An exposed tryptophan is the landmark of this binding site, a mostly helical surface on an orphan protein from the marine bacterium Pseudoalteromonas. The sequence shown may be only one domain of it.

Target sequence: MKKFLPLLFLFSVPVYAEDVFFTSDKASSQFEFNTRCWAYAQIAEEPESVVDYYKNKARKEKFTEFQEGLNVGYASGFIKSGSMLLEISKTEAAQLVFNSTCKK

The tryptophan is Trp38. Close by, Ala39, Ile43 and Val72 offer greasy surface, Lys55 and Arg59 carry positive charge, and Glu45 and Glu48 carry negative charge. Lys90 lies toward the edge, among Ser89 and Thr91. The binder is an antibody Fv, a heavy variable domain (VH) paired with a light one (VL), each numbered sequentially from its first residue.

Starting design: VH: QVQLVESGGGLIQPGGSLRLSCAASGFTVDSYYMSWVRQAPGKGLEWVSVISPFGGTYYADSVKGRFTISRDNSKNTLYLQMNSLRAEDTAVYYCARSAMASFRFRYWGQGTLVTVSS VL: QSALTQPPSASGSPGQSVTISCTGTSSNIGGGDDVSWYQQHPGKAPKLMIYEVSKRASGVPDRFSGSKSGNTASLTVSGLQAEDEADYYCSSLDNSLNTVVFGGGTKLTVL

Predicted complex (target, then binder):
Amino acid sequence: MKKFLPLLFLFSVPVYAEDVFFTSDKASSQFEFNTRCWAYAQIAEEPESVVDYYKNKARKEKFTEFQEGLNVGYASGFIKSGSMLLEISKTEAAQLVFNSTCKK
Amino acid sequence: QVQLVESGGGLIQPGGSLRLSCAASGFTVDSYYMSWVRQAPGKGLEWVSVISPFGGTYYADSVKGRFTISRDNSKNTLYLQMNSLRAEDTAVYYCARSAMASFRFRYWGQGTLVTVSS
Amino acid sequence: QSALTQPPSASGSPGQSVTISCTGTSSNIGGGDDVSWYQQHPGKAPKLMIYEVSKRASGVPDRFSGSKSGNTASLTVSGLQAEDEADYYCSSLDNSLNTVVFGGGTKLTVL
Repeated sequence: MKKFLPLLFLFSVPVYAEDVFFTSDKASSQFEFNTRCWAYAQIAEEPESVVDYYKNKARKEKFTEFQEGLNVGYASGFIKSGSMLLEISKTEAAQLVFNSTCKK
Repeated sequence: QVQLVESGGGLIQPGGSLRLSCAASGFTVDSYYMSWVRQAPGKGLEWVSVISPFGGTYYADSVKGRFTISRDNSKNTLYLQMNSLRAEDTAVYYCARSAMASFRFRYWGQGTLVTVSS
Repeated sequence: QSALTQPPSASGSPGQSVTISCTGTSSNIGGGDDVSWYQQHPGKAPKLMIYEVSKRASGVPDRFSGSKSGNTASLTVSGLQAEDEADYYCSSLDNSLNTVVFGGGTKLTVL
């Protein structure tokens, strides 16, 4: 028999889901971190100098164009999923992720 | 300040070839999706081609196999090689920058006119 | 042939509101939120006004607004001013073509 969450939990889930979702992107290397932050900054419409900063940091690491494309694709998919889950624009979702993950 | 400047347009006969250039400043061309969009005289806008930051290229069906998008990062310049030109390729060609995967074109060049006529 | 259908013209007097429609299909307007609007003055490049259906681009006055319902997007220009006289184009991502498609354009005249 499946257990159901209390009604109180259901009213709180959107707030908790937003916090957990946008803080759960854990890059495992500097290349992954900088490449994903490059994508987040671009989608969030951060200044060009910020976008270029993360792109340049990522490309100082040893990588292939395939690995770069995978991490850009990961970031784009992560933002699309967050946008759908939280019912916000992709620009807003990227702003949340960038501010929580890349700025600090 | 973001700026895009196209050049290389002109008059060409059907079957001819032409290479367009788009010089970029204020950002690096391999940091963003870069597109060519064209507008036939008195007509609307038509997307032509895009190059991704990681080198993937995509084309509208109307130009596939005839046009090639490329870039030279050392010159910060986007290119469109146009081969086997047809009268219906007559248009003002714009280069445009978009954010990844959005195809919202926030920055445009001034355009360069290509006329394909006998 | 434009993939998105716009009226060829629209008009209004200064201070009035005008709405321009953009009708597509479930594969484009109806299929997602990658809908944009561009303003083009004669001899000039297009300028992004609205993106993601309803978000104003930086520097665009709040009298420009966007919306959509089903397969139809709308651009509304309120408080019409002389400088709003231009051509207006909608665009959308098309999931079946994996490309961006544009409307045929609407010439807005300020009377």

In this design, VH Pro53 packs against Trp38, and the VH Ser31 backbone hydrogen-bonds to it. Every structure here, and every verdict on binding, is a computer's prediction, and none has been tested at the bench. Each mutant is compared with the working design, the best found so far.

The first mutant carries two VH replacements, Asp30Leu in CDR-H1 and Ser98Ala in CDR-H3. Asp30 forms salt bridges with target Lys55 and Arg59, while Ser98 only grazes Gln42. The mutant is far inferior by the score, and the working design stands. The model offers no reliable placement, so new contacts cannot be read. One plausible factor is that neutral leucine cannot pair with two positive side chains.

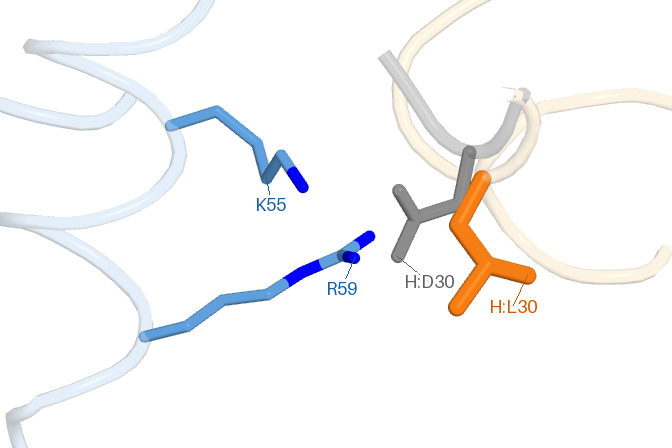
VH Asp30Leu near target Lys55 and Arg59, with the old side chain gray, the new one orange and the target blue, laid onto the earlier pose. Here and below, any dashes link polar atoms that lie close in one sampled model; some don't hold up in repeat predictions, and the text doesn't count them.

Next come VH Phe54Ile in CDR-H2 and VL Glu52Thr in CDR-L2. Phe54 packs on Gly69 and Val72; Glu52 hydrogen-bonds to Ser89 and Thr91. Computed binding goes down sharply, and the mutant is set aside. Again its pose is too uncertain to interpret. Threonine is shorter than glutamate and uncharged, which may weaken the VL side, but the pairing hides each replacement's share.

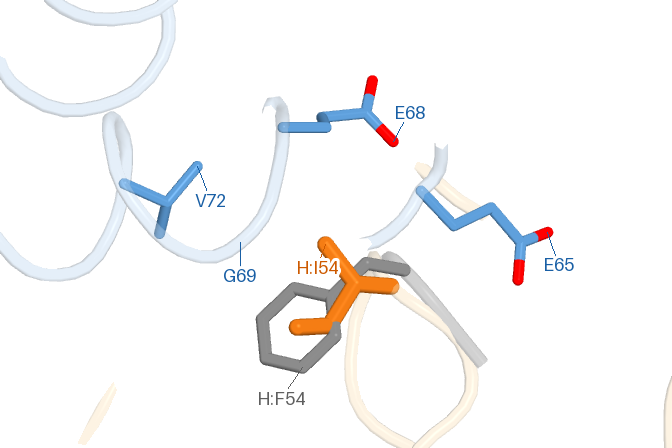
VH Phe54Ile near target Glu65, Glu68, Gly69 and Val72, laid onto the earlier pose.

Two CDR-H1 replacements follow, VH Thr28Arg and Asp30Ser. Thr28 hydrogen-bonds to target Asp52 and Lys55, and Asp30 holds its salt bridges to Lys55 and Arg59. By the score this mutant is far inferior, so nothing carries forward. No dependable pose emerges. The likely trouble is charge: the pair adds a positive group and removes a negative one beside two positive target residues.

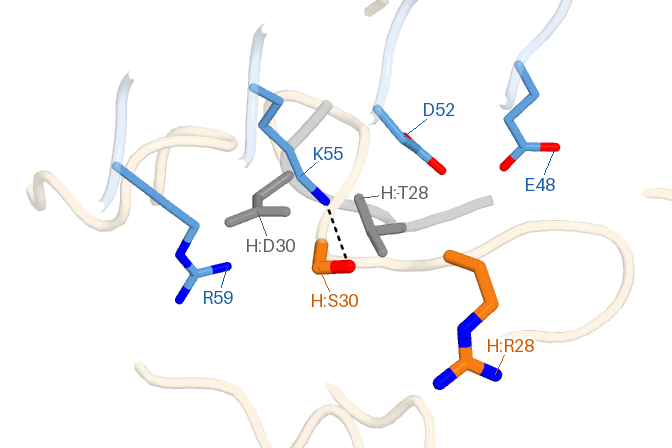
VH Thr28Arg and Asp30Ser near target Glu48, Asp52, Lys55 and Arg59.

The next mutant combines VH Phe54Gln with VL Lys55Tyr. Phe54 still covers Gly69 and Val72, while VL Lys55, in CDR-L2, merely approaches Ser89 and Glu92. This mutant is superior by the score and becomes the working design. Gln54 now hydrogen-bonds to Glu68 and packs on Glu68 and Gly69; the Tyr55 side chain hydrogen-bonds to the Ser89 backbone and packs on that residue. VH Tyr32 also gains a hydrogen bond to Glu48, though VH Arg104 loses its salt bridge with Glu45. Polar side chains probably suit these polar neighbors, but the two replacements' contributions remain unseparated.

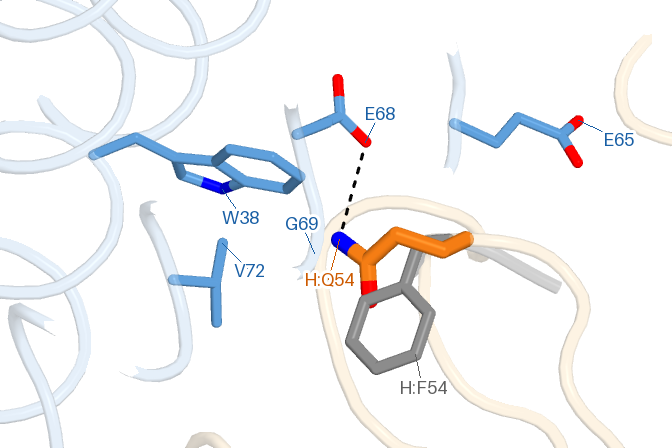
VH Phe54Gln near target Trp38, Glu65, Glu68, Gly69 and Val72.

Tyrosine then replaces an aspartate in each chain: VH Asp30Tyr and VL Asp34Tyr, the latter in CDR-L1. Asp30 pairs with target Lys55 and Arg59, and Asp34 with Lys90. Computed binding goes down by a large margin, leaving the working design unchanged. The new contacts cannot be modelled with confidence. Both replacements remove a negative charge that faces positive ones, a likely contributor to the loss.

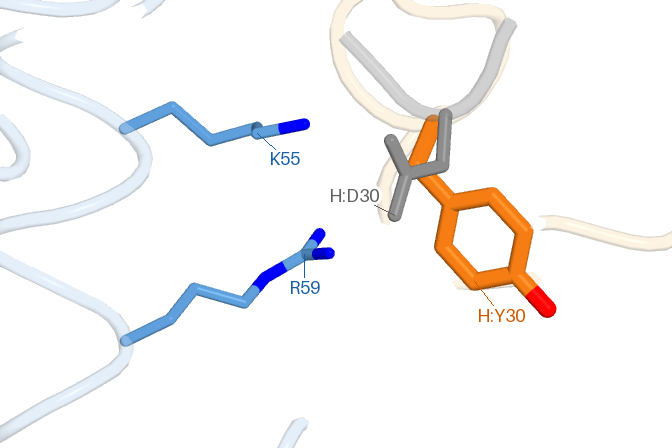
VH Asp30Tyr near target Lys55 and Arg59, laid onto the earlier pose.

Two neighbors in CDR-H3 change next, VH Ala99Gln and Met100Ile. Ala99 packs on Gln42; Met100 packs on Ala39, Gln42, Ile43 and Val72, and its backbone hydrogen-bonds to Gln42. The mutant is level with the working design by the score and is not adopted. Gln99 adds a side-chain hydrogen bond to the Gln42 backbone. Ile100 keeps Met100's contacts except the one to Ile43. Arg104 regains its salt bridge with Glu45, but VL Asp34 loses its own with Lys90. Gains and losses may simply offset.

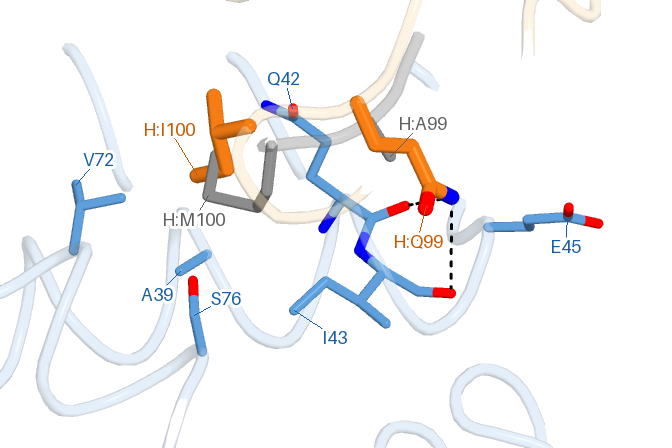
VH Ala99Gln and Met100Ile near target Ala39, Gln42, Ile43, Glu45, Val72 and Ser76.

In CDR-H1, VH Gly26Gln joins Tyr32His. Gly26 only skirts Glu48, whereas Tyr32 packs on Gln42, Glu48 and Val51 and hydrogen-bonds to Glu48. This mutant is inferior by the score, and both replacements are dropped. His32 hydrogen-bonds to Gln42 and Glu48 but packs only on Gln42; Gln26 still just skirts Glu48. The smaller histidine ring probably covers less of the helix, although Gly26Gln may also matter.

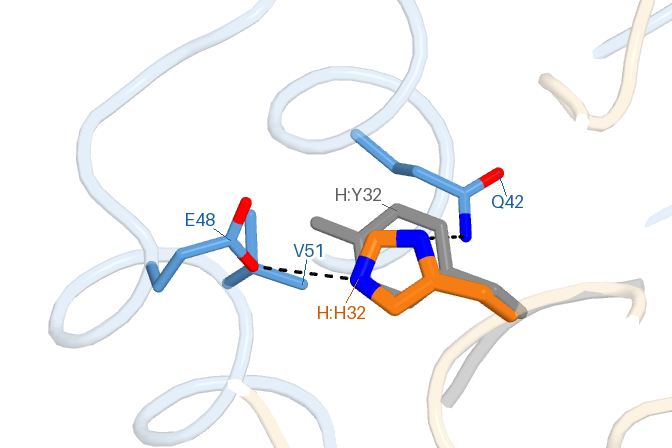
VH Tyr32His near target Gln42, Glu48 and Val51.

VH Met100Ile returns, now with VL Leu93Trp in CDR-L3. Met100 has the greasy contacts already described, and Leu93 has no lasting contact with the target. Computed binding goes up, and this mutant becomes the working design. Ile100 again gives up only Ile43, while Trp93 still makes no steady target contact. Nearby, VH Ala101 packs on Ser76 and its backbone hydrogen-bonds to Lys90, and Arg104 recovers its salt bridge with Glu45. These additions may help, but the contacts do not show what Trp93 contributes.

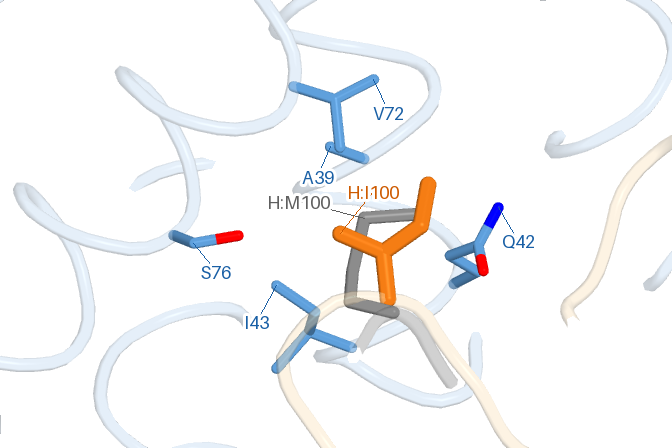
VH Met100Ile near target Ala39, Gln42, Ile43, Val72 and Ser76.

The following mutant pairs VH Ala101Thr with VL Tyr55Ile. Ala101 has the contacts with Ser76 and Lys90 just described; Tyr55 packs on Ser89 and hydrogen-bonds to its backbone. The result is inferior by the score, so the working design holds. Thr101 keeps Ser76 but loses the backbone hydrogen bond to Lys90, and Ile55 merely comes near Ser89 and Thr91. An isoleucine side chain cannot hydrogen-bond as tyrosine does, which may explain part of the drop.

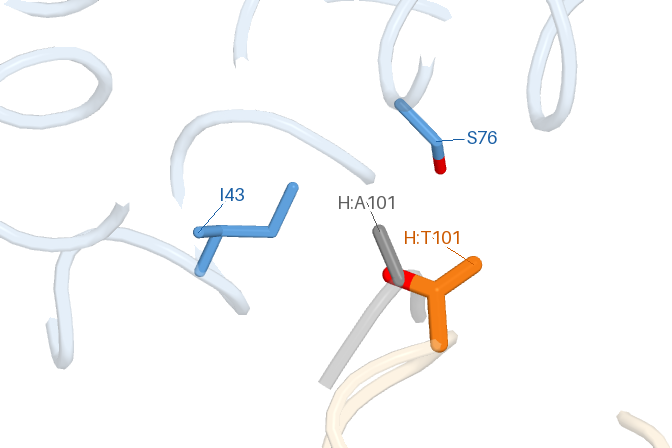
VH Ala101Thr near target Ile43 and Ser76.

VH Ala99Gln reappears, this time beside Ser102Asp, also in CDR-H3. Ala99 packs on Gln42, and Ser102 has no steady target contact. The mutant is superior by the score, and both replacements enter the working design. Gln99 packs on Gln42 and Ile43, and Asp102 sits loosely near Lys90. Ala101 shifts its packing from Ser76 to Ile43, while VL Asp34 loses its salt bridge with Lys90. The longer glutamine reaches more surface, a possible benefit, but Asp102 may contribute as well.

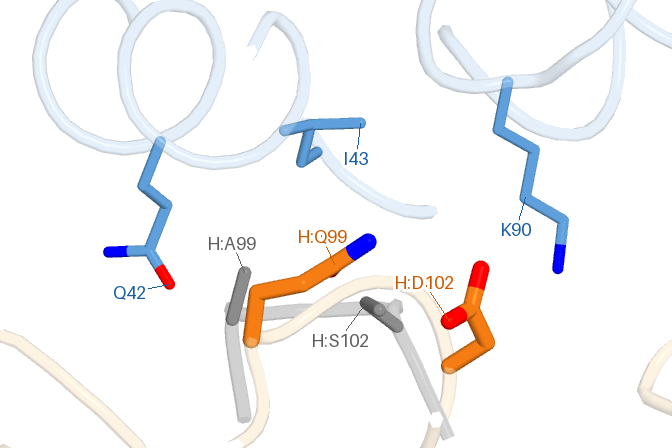
VH Ala99Gln and Ser102Asp near target Gln42, Ile43 and Lys90.

Two larger side chains come next, VH Asp30Trp and Ala101Gln. Asp30 holds its salt bridges to target Lys55 and Arg59; Ala101 packs on Ile43, and its backbone hydrogen-bonds to Lys90. By the score the mutant is far inferior and goes no further. Trp30 packs on Lys55 without any salt bridge. Gln101 packs on Ile43, Ser76 and Lys90 and hydrogen-bonds to the Ser76 backbone, but Ser31 loses hydrogen bonds to Asp52 and Lys55. Aromatic packing apparently does not make up for the missing charge at position 30, though Ala101Gln may share the blame.

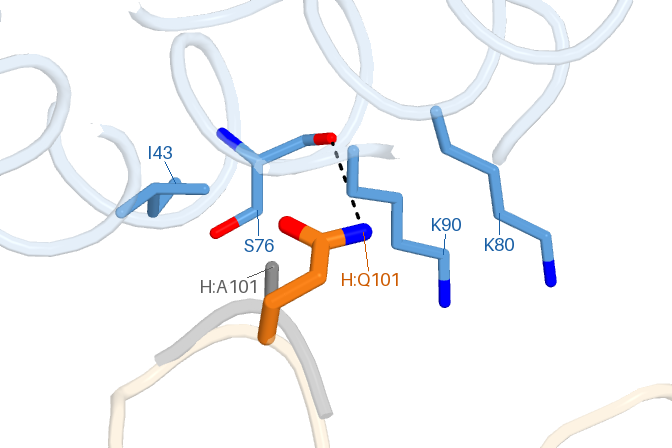
VH Ala101Gln near target Ile43, Ser76, Lys80 and Lys90.

VH Pro53Leu, in CDR-H2, is combined with a second appearance of VL Glu52Thr. Pro53 packs on Trp38, and its backbone hydrogen-bonds to Arg59. Glu52 now packs on Ser89 and Lys90 and hydrogen-bonds to the Lys90 backbone. Computed binding goes down steeply, and neither replacement is kept. The mutant's interface cannot be placed reliably. Losing glutamate's negative charge beside Lys90 may hurt, but Pro53Leu confounds the comparison.

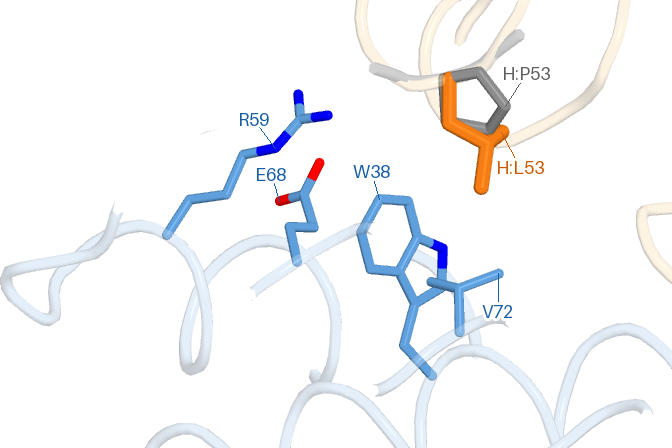
VH Pro53Leu near target Trp38, Arg59, Glu68 and Val72.

CDR-H1 changes once more through VH Gly26Asn and Thr28Ala. Gly26 stays at the fringe near Glu48, while Thr28 hydrogen-bonds to Asp52. The score is essentially unchanged, and the working design remains in place. Ala28 only brushes Asp52 and Lys55, and Ser31 also loses its hydrogen bond to Asp52, yet Gln54 gains packing on Glu65. The Thr28 hydrogen bond may therefore add little to predicted binding.

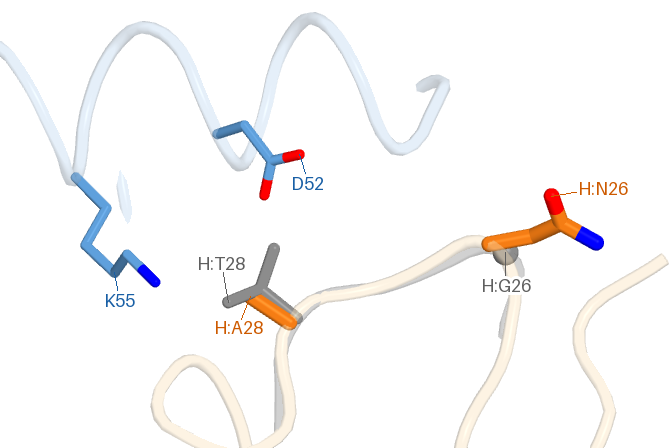
VH Thr28Ala and Gly26Asn near target Asp52 and Lys55, with the old binder laid onto the new pose.

At the edge of the interface, VH Arg106Leu in CDR-H3 accompanies VL Tyr51Ile in the framework. Arg106 now only approaches Glu45, and Tyr51 only approaches Thr91. Computed binding holds steady, and the mutant is not adopted. Leu106 and Ile51 remain just as peripheral. VL Asp34 regains its salt bridge with Lys90, while Arg104 loses its own with Glu45. Such slight contacts on both sides of the exchange plausibly explain the small effect.

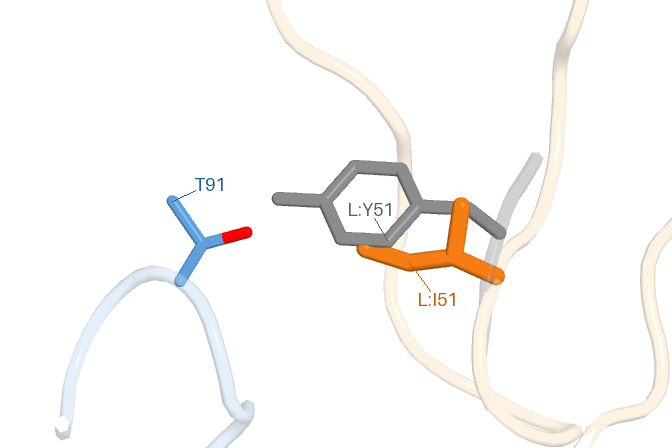
VL Tyr51Ile near target Thr91.

VH Arg97Tyr and Gln99Ser then alter CDR-H3. Arg97 forms a salt bridge with Glu48, and Gln99 packs on Gln42 and Ile43. This mutant is inferior by the score and is discarded. Tyr97 hydrogen-bonds to Glu48, and Ser99 still packs on Gln42 and Ile43. Neutral tyrosine cannot replace the charge pairing, which is probably part of the loss.

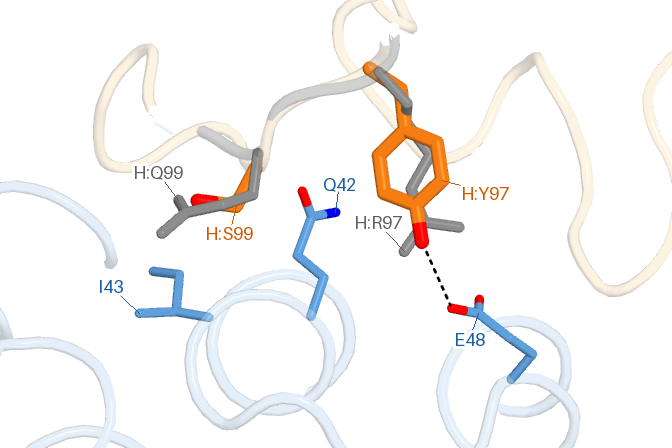
VH Gln99Ser and Arg97Tyr near target Gln42, Ile43 and Glu48.

VH Arg106Leu appears again, now with VL Tyr51Trp. As before, Arg106 and Tyr51 lie only near Glu45 and Thr91. The mutant is far inferior by the score, and the working design is retained. Trp51 packs on Ser89 and Thr91, but VL Glu52 loses its hydrogen bond to the Lys90 backbone, and VH Ser31 loses its backbone bond to Trp38. Since Arg106Leu with Tyr51Ile leaves the score level, tryptophan at VL position 51 is the likely problem, perhaps because of its bulk.

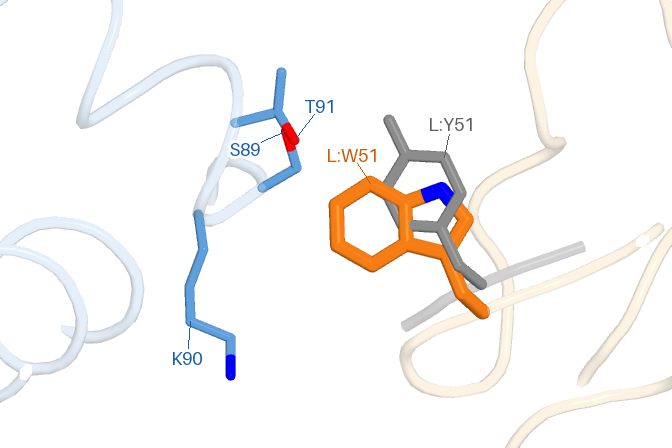
VL Tyr51Trp near target Ser89, Lys90 and Thr91.

The best design overall is the mutant that added VH Ala99Gln and Ser102Asp. It also carries VH Phe54Gln and Met100Ile, with VL Lys55Tyr and Leu93Trp, and is far superior to the starting design by the score.

Final design: VH: QVQLVESGGGLIQPGGSLRLSCAASGFTVDSYYMSWVRQAPGKGLEWVSVISPQGGTYYADSVKGRFTISRDNSKNTLYLQMNSLRAEDTAVYYCARSQIADFRFRYWGQGTLVTVSS VL: QSALTQPPSASGSPGQSVTISCTGTSSNIGGGDDVSWYQQHPGKAPKLMIYEVSYRASGVPDRFSGSKSGNTASLTVSGLQAEDEADYYCSSWDNSLNTVVFGGGTKLTVL

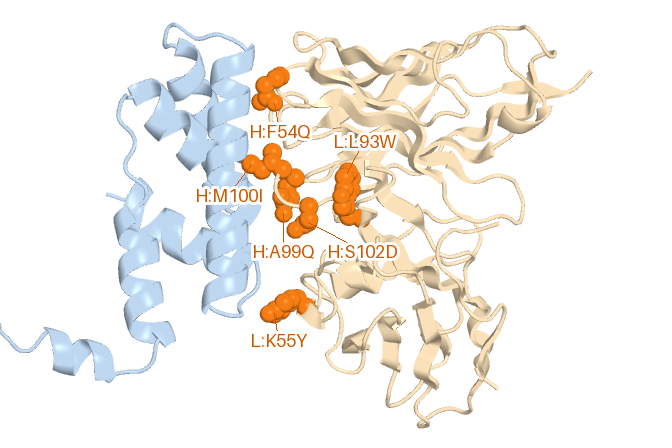
The whole final complex, with the target pale blue, the binder pale orange and the side chains that differ from the start shown as orange spheres.

What the predictions favor, above all, is charge matched to this target. VH position 30 wants a negative side chain facing Lys55 and Arg59: leucine, serine, tyrosine and tryptophan all accompany large losses, though always beside another replacement. VH Arg97 suits Glu48, and VL Glu52 appears valuable near Ser89 and Lys90, with the same caution about paired changes.

Shape and polarity matter too. VH Tyr32 offers Glu48 both packing and a hydrogen bond. VH Pro53 lies against Trp38 and is best kept, though its one replacement is not tested alone. Position 54 accepts polar glutamine near Glu68, and position 100 accepts greasy isoleucine against Ala39, Ile43 and Val72. Glutamine at 99 and tyrosine at VL 55 also belong to the best design, while small alanine at 101 looks safer than threonine or glutamine.

The things to avoid are added positive charge near Lys55 and Arg59, loss of the negative charge there, and tryptophan at VL position 51. VH Thr28 and Arg106 seem more forgiving: each tolerates a replacement in at least one pairing.